Interviewer: The target is a diguanylate cyclase from Shewanella, or possibly one domain of it. What chemical problem does this site pose?

Designer: It mixes nonpolar side chains, on strands and a neighbouring helix, with charged groups close by. A binder has to cover the greasy surface without burying a charge that has no partner. All the structures and binding effects we discuss are computed, and none is measured.

Interviewer: The target sequence is: MFDIDNFKSINDRYGHHIGDLAIKAASKRTRRWLKKHDLVGRIGGEEFLIVLENTSKKEAYNIADRIRHGIETQVFQFDDVTVEFTISLGVAALNEHTTSLLGLMKQADDALYRAKFSGKNKVCLAA

The starting binder, a nanobody, is: QVQLVESGGGLVQAGASLRLSCAASGSTASGGVSVMGWYRQAPGKQRELVAAIIVIFNLKNYADSVKGRFTISRDRAKNMVYLQMNSLKPEDTAVYYCNFQRLRRGRIPESWGQGTQVTVSS

A model of the two together, with the target as the first chain:
Amino acid sequence: MFDIDNFKSINDRYGHHIGDLAIKAASKRTRRWLKKHDLVGRIGGEEFLIVLENTSKKEAYNIADRIRHGIETQVFQFDDVTVEFTISLGVAALNEHTTSLLGLMKQADDALYRAKFSGKNKVCLAA
Amino acid sequence: QVQLVESGGGLVQAGASLRLSCAASGSTASGGVSVMGWYRQAPGKQRELVAAIIVIFNLKNYADSVKGRFTISRDRAKNMVYLQMNSLKPEDTAVYYCNFQRLRRGRIPESWGQGTQVTVSS
Repeated sequence: MFDIDNFKSINDRYGHHIGDLAIKAASKRTRRWLKKHDLVGRIGGEEFLIVLENTSKKEAYNIADRIRHGIETQVFQFDDVTVEFTISLGVAALNEHTTSLLGLMKQADDALYRAKFSGKNKVCLAA
Repeated sequence: QVQLVESGGGLVQAGASLRLSCAASGSTASGGVSVMGWYRQAPGKQRELVAAIIVIFNLKNYADSVKGRFTISRDRAKNMVYLQMNSLKPEDTAVYYCNFQRLRRGRIPESWGQGTQVTVSS
């Protein structure tokens, strides 16, 4: 799971049109690092869910950090405006203790919360 | 609040088919991850997952005991969830419950239907 950092500030400063372009850019940039069968979807205003098949916890972290870094280092040109932003990500992987898909997603959401509230612009793993 | 009403239960012989329907109504807040599915509970046993859909991806998940025999589907226009149950076994006898869950902001509020009885005789 990931969320665009300080997205309200983007909307407040540049308007909702630029905010919408930032959402599209985040989705497009994320797609570059995903395999053909991997899924990315918007689950809220600035919040996204990624599903990776056949991917270890360590590999999922590395993919998440590459996505994070790719967005951090990109300067986005939206119309006449140059915008920079970051994302925060929470990562969970299946293990012997995982009992449901929604439980797995809750672990990723809890990890995303920790990333957002421990400084943003980072990847946190579920425990 | 989401309200769920199941239908399509009944008494059938082993090897037969049944289709359960779940009508969803009421308001849903935007955002988060929505999961719709079917659970079942036999007498004296814990309620168990049968099948679920992660709505945004139409991503389906099945219990091992029903895989290949049961199919979950959703009609978005009618706001309906279905469970097609083929090759029914006596072990499938249970009350079947429709469920809606939504993960948002660290919370998973859920709604249950009243249940529909499925009885499979040998």

Numbering is sequential along each chain, with no antibody scheme. How do the two meet?

Designer: In the binder's CDR1, Gly32 makes a backbone-to-backbone hydrogen bond with the target's Ile43. In CDR2, Phe57 lies across the target's Leu39, Val40, Gly41, Leu49 and Val51. CDR3 runs along the target helix bearing Leu102, Met105, Lys106 and Asp109. Each round makes substitutions in the template, meaning the best binder so far.

Interviewer: Round one puts tyrosine in place of Gly32, valine in place of Phe57 and leucine in place of Ile108. What happens?

Designer: That is predicted to weaken binding greatly. No reliable pose emerges, so the new contacts are unknown. The substitutions touch the bond to the target's Ile43, the ring's broad footprint, and Ile108's contact with the target's Leu102 and Lys106. Any of them could be responsible.

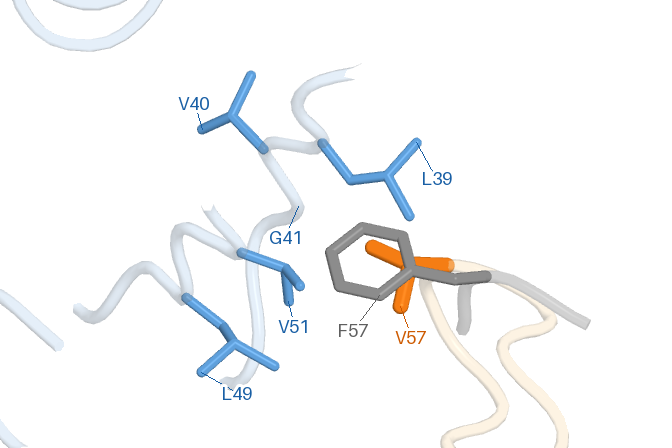
Valine in place of Phe57 near the target's Leu39, Leu49 and Val51, with the old side chain gray, the new one orange and target residues blue. These views use one predicted model apiece and draw its polar contacts as dashes; a bond that most other predictions lack is treated as absent in the text.

Interviewer: Next come leucine in place of Val33, methionine in place of Gln101 and tryptophan in place of Leu103.

Designer: The trio is predicted to destabilize the complex. Leu33 and Met101 keep their predecessors' partners, Trp103 adds the target's Met1 and Asp109, and the binder's Arg105 gains salt bridges. However, the binder's Ile54 leaves the target's Met105, Ile56 leaves Leu49, and Gly106 loses its hydrogen bond to Lys106. The added bulk may nudge neighbours out of position.

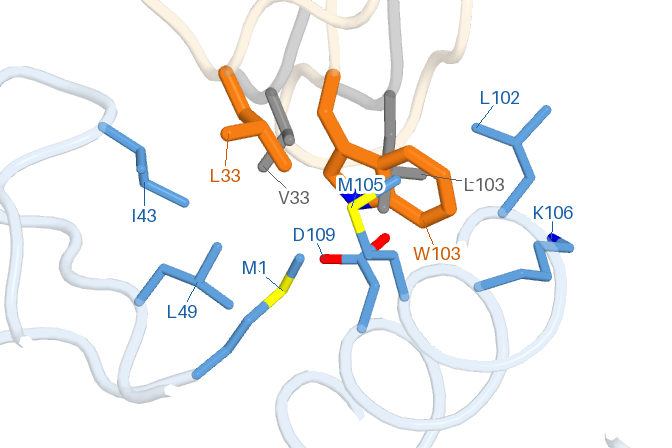
Tryptophan in place of Leu103 and leucine in place of Val33, with the target's Met1, Ile43, Met105 and Asp109.

Interviewer: What about alanine in place of Gly32, tyrosine in place of Phe57 and leucine in place of Gly106?

Designer: They are predicted to weaken binding severely, leaving no dependable pose. Both glycines hydrogen-bond to the target through their backbones, and side chains could restrict that geometry. The ring also gains a polar group, so the cause is ambiguous.

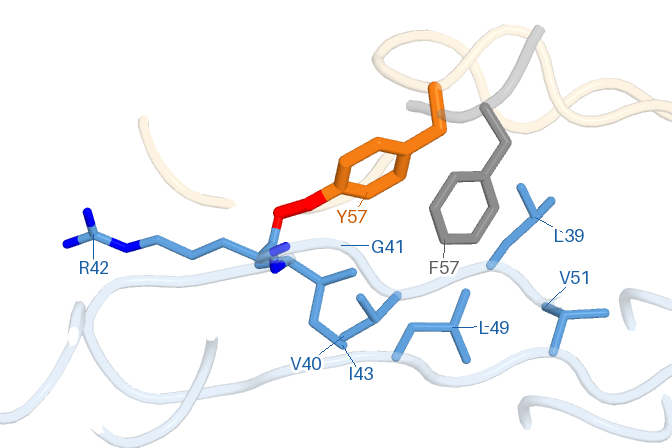
Tyrosine in place of Phe57, beside the target's Leu39, Gly41, Leu49 and Val51.

Interviewer: Round four has tryptophan in place of Gly32, lysine in place of Ile54 and tyrosine in place of Leu103.

Designer: This is predicted to destabilize the complex sharply, and its arrangement is uncertain. Ile54 normally rests on the target's Leu101 and Met105, awkward company for a charge. The two new rings might also crowd the interface.

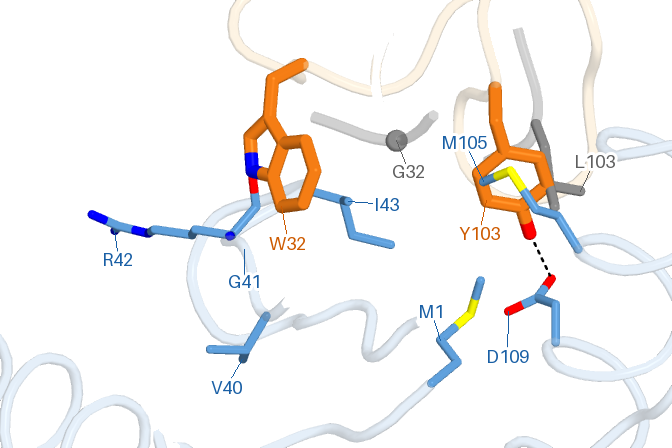
Tyrosine in place of Leu103 and tryptophan in place of Gly32, with the target's Met1, Ile43, Met105 and Asp109.

Interviewer: And glycine in place of Thr28, glutamine in place of Val35 and valine in place of Ile56?

Designer: That combination is predicted to weaken binding. Position 28 has no lasting contact either way. Gln35 still meets the target's Leu102, but brings a polar amide to a hydrocarbon partner. Val56 moves from the target's Leu49 to Ile43, and the binder's Val33 loses Leu49 too. Poorer nonpolar coverage is a plausible explanation.

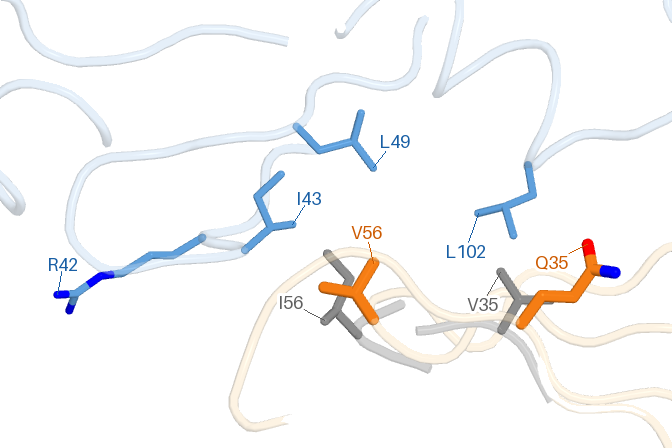
Valine in place of Ile56 and glutamine in place of Val35, near the target's Ile43, Leu49 and Leu102.

Interviewer: What does tyrosine in place of Phe57 do alone?

Designer: It is predicted to destabilize the complex drastically, with no credible pose. The only addition is a hydroxyl. Since the ring sits among the target's Leu39, Leu49 and Val51, I infer that the hydroxyl lacks room or a hydrogen-bonding partner. This substitution could account for round three by itself.

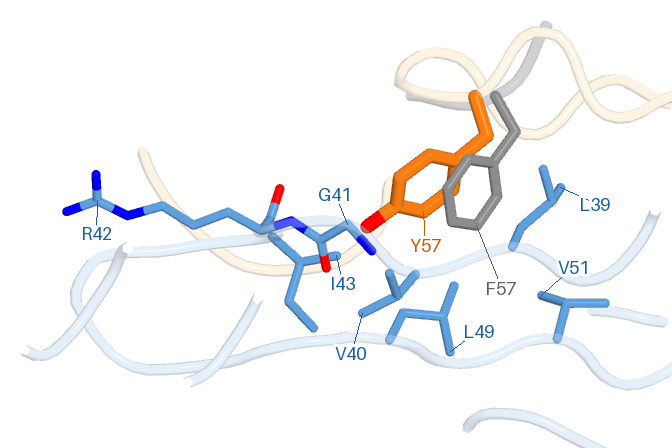
Tyrosine in place of Phe57, shown with the target's Leu39, Val40, Gly41, Leu49 and Val51.

Interviewer: Round seven brings alanine in place of Gly31, proline in place of Ile54 and aspartate in place of Gly106.

Designer: These are predicted to weaken binding greatly, and the nanobody finds no convincing placement. Gly31 only grazes the target in the template. Proline could distort CDR2, while aspartate would bring negative charge near the target's Asp109, but neither possibility is isolated.

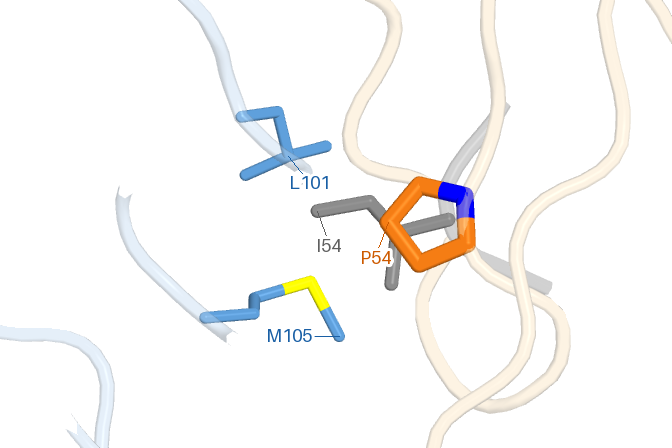
Proline in place of Ile54, with the target's Leu101 and Met105.

Interviewer: How about just lysine in place of Leu103?

Designer: That one substitution is predicted to destabilize the complex severely, again without a trustworthy pose. Leucine lies against the target's Met105 and Lys106. Lysine probably makes a poor cover for the methionine and sets one positive charge beside another.

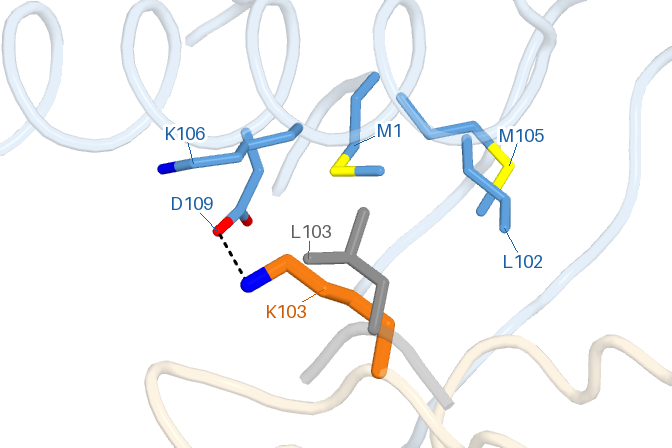
Lysine in place of Leu103, near the target's Met105, Lys106 and Asp109.

Interviewer: Then we have tyrosine in place of Gly32, asparagine in place of Val33 and leucine in place of Ile56.

Designer: Together they are predicted to weaken binding. The pose shifts, and Tyr32 loses the bond to the target's Ile43. Asn33 keeps Ile43 but gives up Leu49 and Met105, while Leu56 moves to Gly41. The binder's Arg104 and Arg105 form salt bridges, which apparently cannot offset those losses and the loss of Gly106's hydrogen bonds.

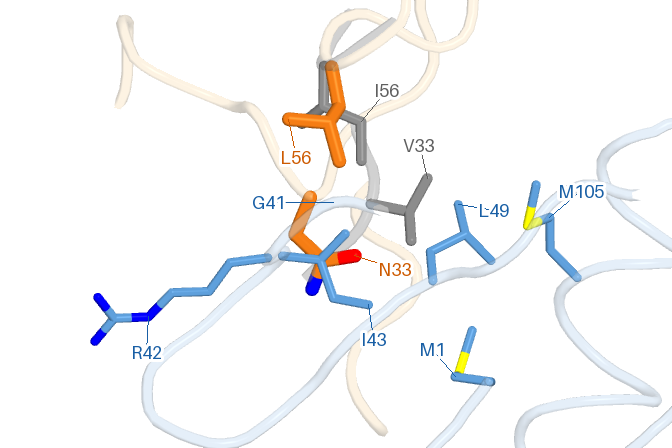
Asparagine in place of Val33 and leucine in place of Ile56, with the target's Gly41, Ile43, Leu49 and Met105.

Interviewer: And leucine in place of Val33 by itself?

Designer: It is predicted to destabilize the complex. Leucine retains the target's Leu49 and Met105 but loses Ile43, although the binder's Leu103 gains Met1. Leucine kept Ile43 in round two, so that loss may not be the whole story. Valine's compact shape may simply fit better.

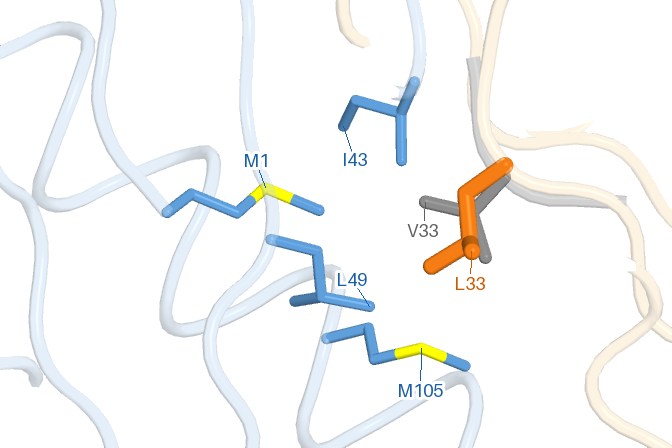
Leucine in place of Val33, among the target's Met1, Ile43, Leu49 and Met105.

Interviewer: Round eleven is threonine in place of Ile56.

Designer: The substitution is predicted to weaken binding. Isoleucine reaches the target's Leu49, whereas threonine merely brushes Arg42. A shorter, more polar side chain presumably covers this surface less well.

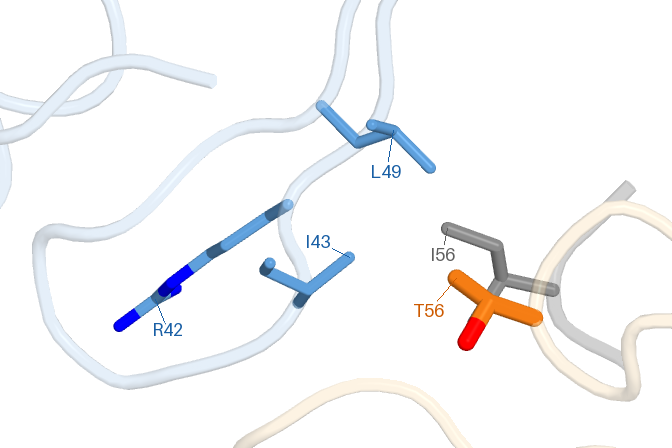
Threonine in place of Ile56, with the target's Arg42, Ile43 and Leu49.

Interviewer: What follows from asparagine in place of Gly32?

Designer: It is predicted to destabilize the complex. The bond to the target's Ile43 disappears, the pose moves, and the binder's Val33 loses Ile43, Leu49 and Met105, despite new contacts elsewhere. Every design replacing Gly32 has fared worse, suggesting that this spot needs glycine's small size or backbone freedom.

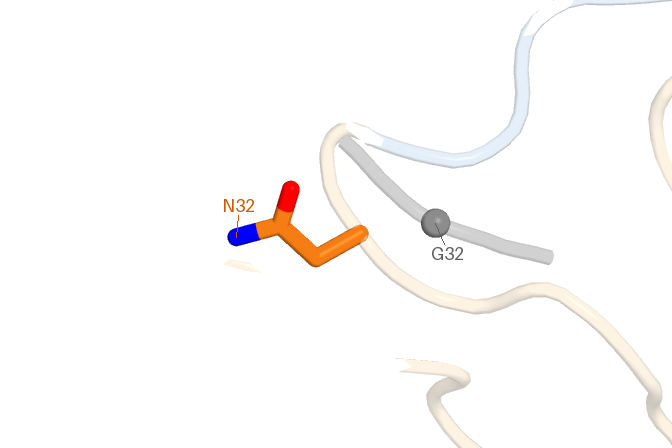
Asparagine in place of Gly32, with the old binder laid onto the new pose and no target residue close enough to draw.

Interviewer: Next are aspartate in place of Gly31, leucine in place of Ile54 and arginine in place of Gly106.

Designer: This set is predicted to strengthen binding, and it becomes the template. Asp31 settles against the target's Gly44, while Leu54 keeps Met105 and loses Leu101. Arg106 drops the backbone bond to the target's Lys106, keeps the one to Asp109, and extends along Asp109, Asp110 and Tyr113. A long, positive side chain suits that acidic stretch, though the three substitutions share the credit.

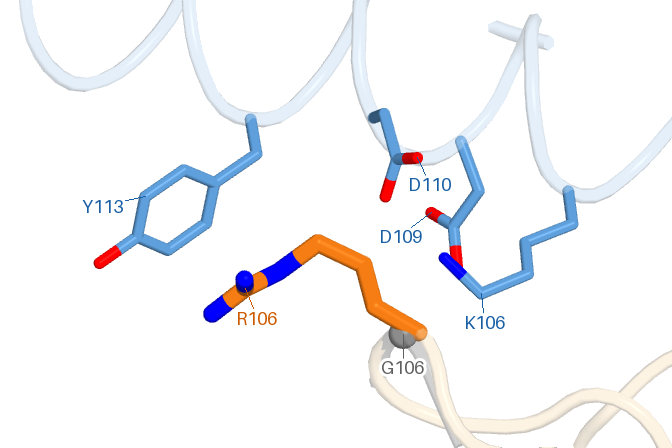
Arginine in place of Gly106, beside the target's Lys106, Asp109, Asp110 and Tyr113.

Interviewer: On that template, what about phenylalanine in place of Ser30, asparagine in place of Leu54 and tyrosine in place of Arg106?

Designer: They are predicted to weaken binding sharply, and no pose is well supported. Tyrosine removes the positive charge near the target's aspartates, asparagine puts a polar group where leucine met Met105, and phenylalanine adds bulk near Ile43. Their effects cannot be separated.

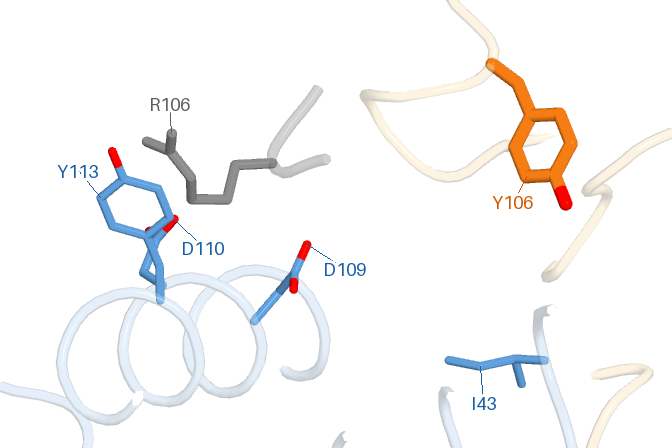
Tyrosine in place of Arg106, laid onto the earlier design's pose, with the target's Asp109, Asp110 and Tyr113.

Interviewer: Round fifteen puts isoleucine in place of Val35.

Designer: This is predicted to stabilize the complex, so it is carried forward. One extra carbon lets the side chain reach the target's Leu101 as well as Leu102, and the binder's Asn61 gains a hydrogen bond to Leu101's backbone. Val33 and Leu54 lose some contacts, but fuller coverage of the leucine pair seems to outweigh that.

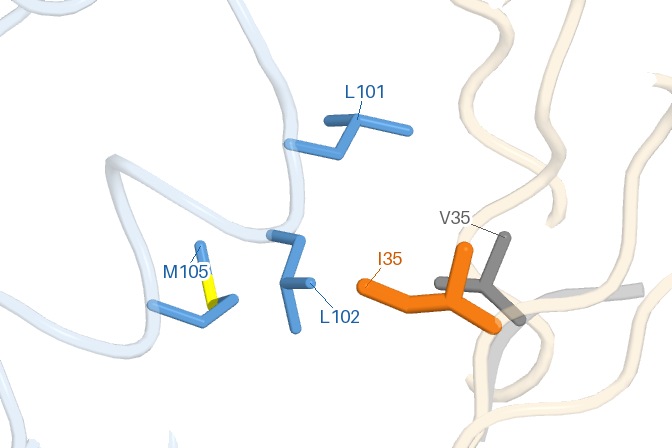
Isoleucine in place of Val35, with the target's Leu101, Leu102 and Met105.

Interviewer: What of glycine in place of Ser30, glycine in place of Asn58 and threonine in place of Pro109?

Designer: These are predicted to strengthen binding, and all three join the template. None of the new residues holds a steady contact, so direct interactions don't explain it. Elsewhere, the binder's Arg105 gains salt bridges with the target's Glu46 and Glu47, while Asn61 loses its hydrogen bond. Freer loops might let the arginine settle there.

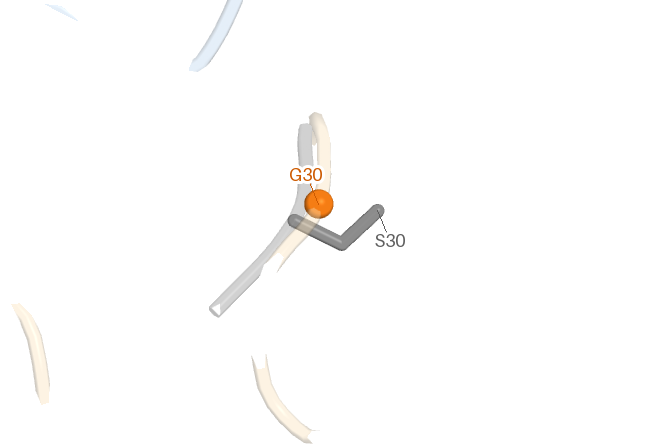
Glycine in place of Ser30, with no target residue near enough to draw.

Interviewer: And valine in place of Ile56, proline in place of Phe57 and histidine in place of Arg106?

Designer: The combination is predicted to destabilize the complex. Val56 keeps the target's Gly41 and adds Ile43, but Pro57 gives up Val40 and Gly41. His106 makes a hydrogen bond to Asp110 where arginine had a salt bridge, and loses the backbone bond to Asp109. The binder's Arg105 also loses its bridge to Glu46. Both shape and charge matching probably suffer.

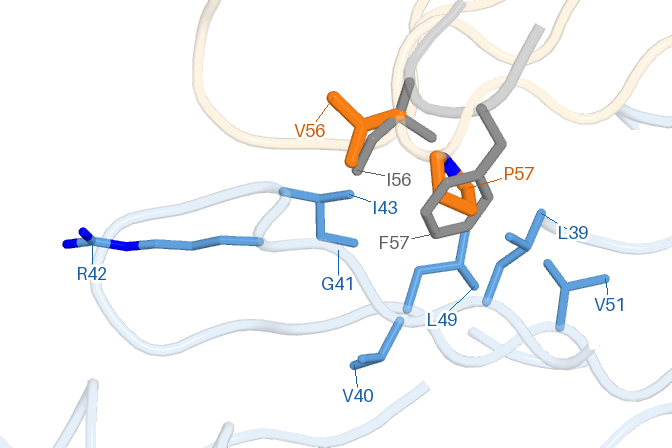
Proline in place of Phe57 and valine in place of Ile56, with the target's Leu39, Gly41, Ile43, Leu49 and Val51.

Interviewer: Which design comes out best overall?

Designer: The template from round sixteen, carrying Gly30, Asp31, Ile35, Leu54, Gly58, Arg106 and Thr109. Together these are predicted to strengthen binding greatly over the start, with a confidently modelled interface. Its sequence is: QVQLVESGGGLVQAGASLRLSCAASGSTAGDGVSIMGWYRQAPGKQRELVAAILVIFGLKNYADSVKGRFTISRDRAKNMVYLQMNSLKPEDTAVYYCNFQRLRRRRITESWGQGTQVTVSS

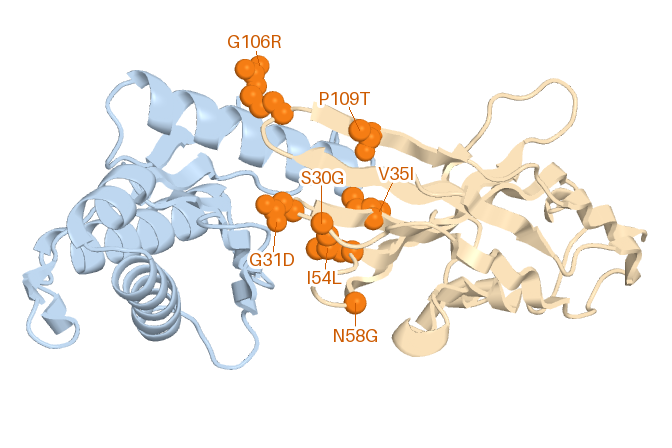
The whole final complex, with the target pale blue, the binder pale orange and side chains that differ from the start as orange spheres.

Interviewer: So what does this target want from a binder?

Designer: The predictions favor a closely fitted nonpolar centre. On the binder, that means Phe57 over the target's strands, compact Val33 against Ile43 and Met105, and Ile35 across Leu101 and Leu102. Ile56, Leu59, Leu103 and Ile108 extend that cover, and Gly32 supplies the backbone bond to the target's Ile43.

Around it, they favor positive charge facing acidic groups: the binder's Arg105 toward the target's Asp3, Glu46 and Glu47, and Arg106 toward Asp110, even though each arginine also has a target lysine nearby.

They argue against a side chain at binder position 32, leucine at 33, threonine at 56, a hydroxyl on the ring at 57 and lysine at 103.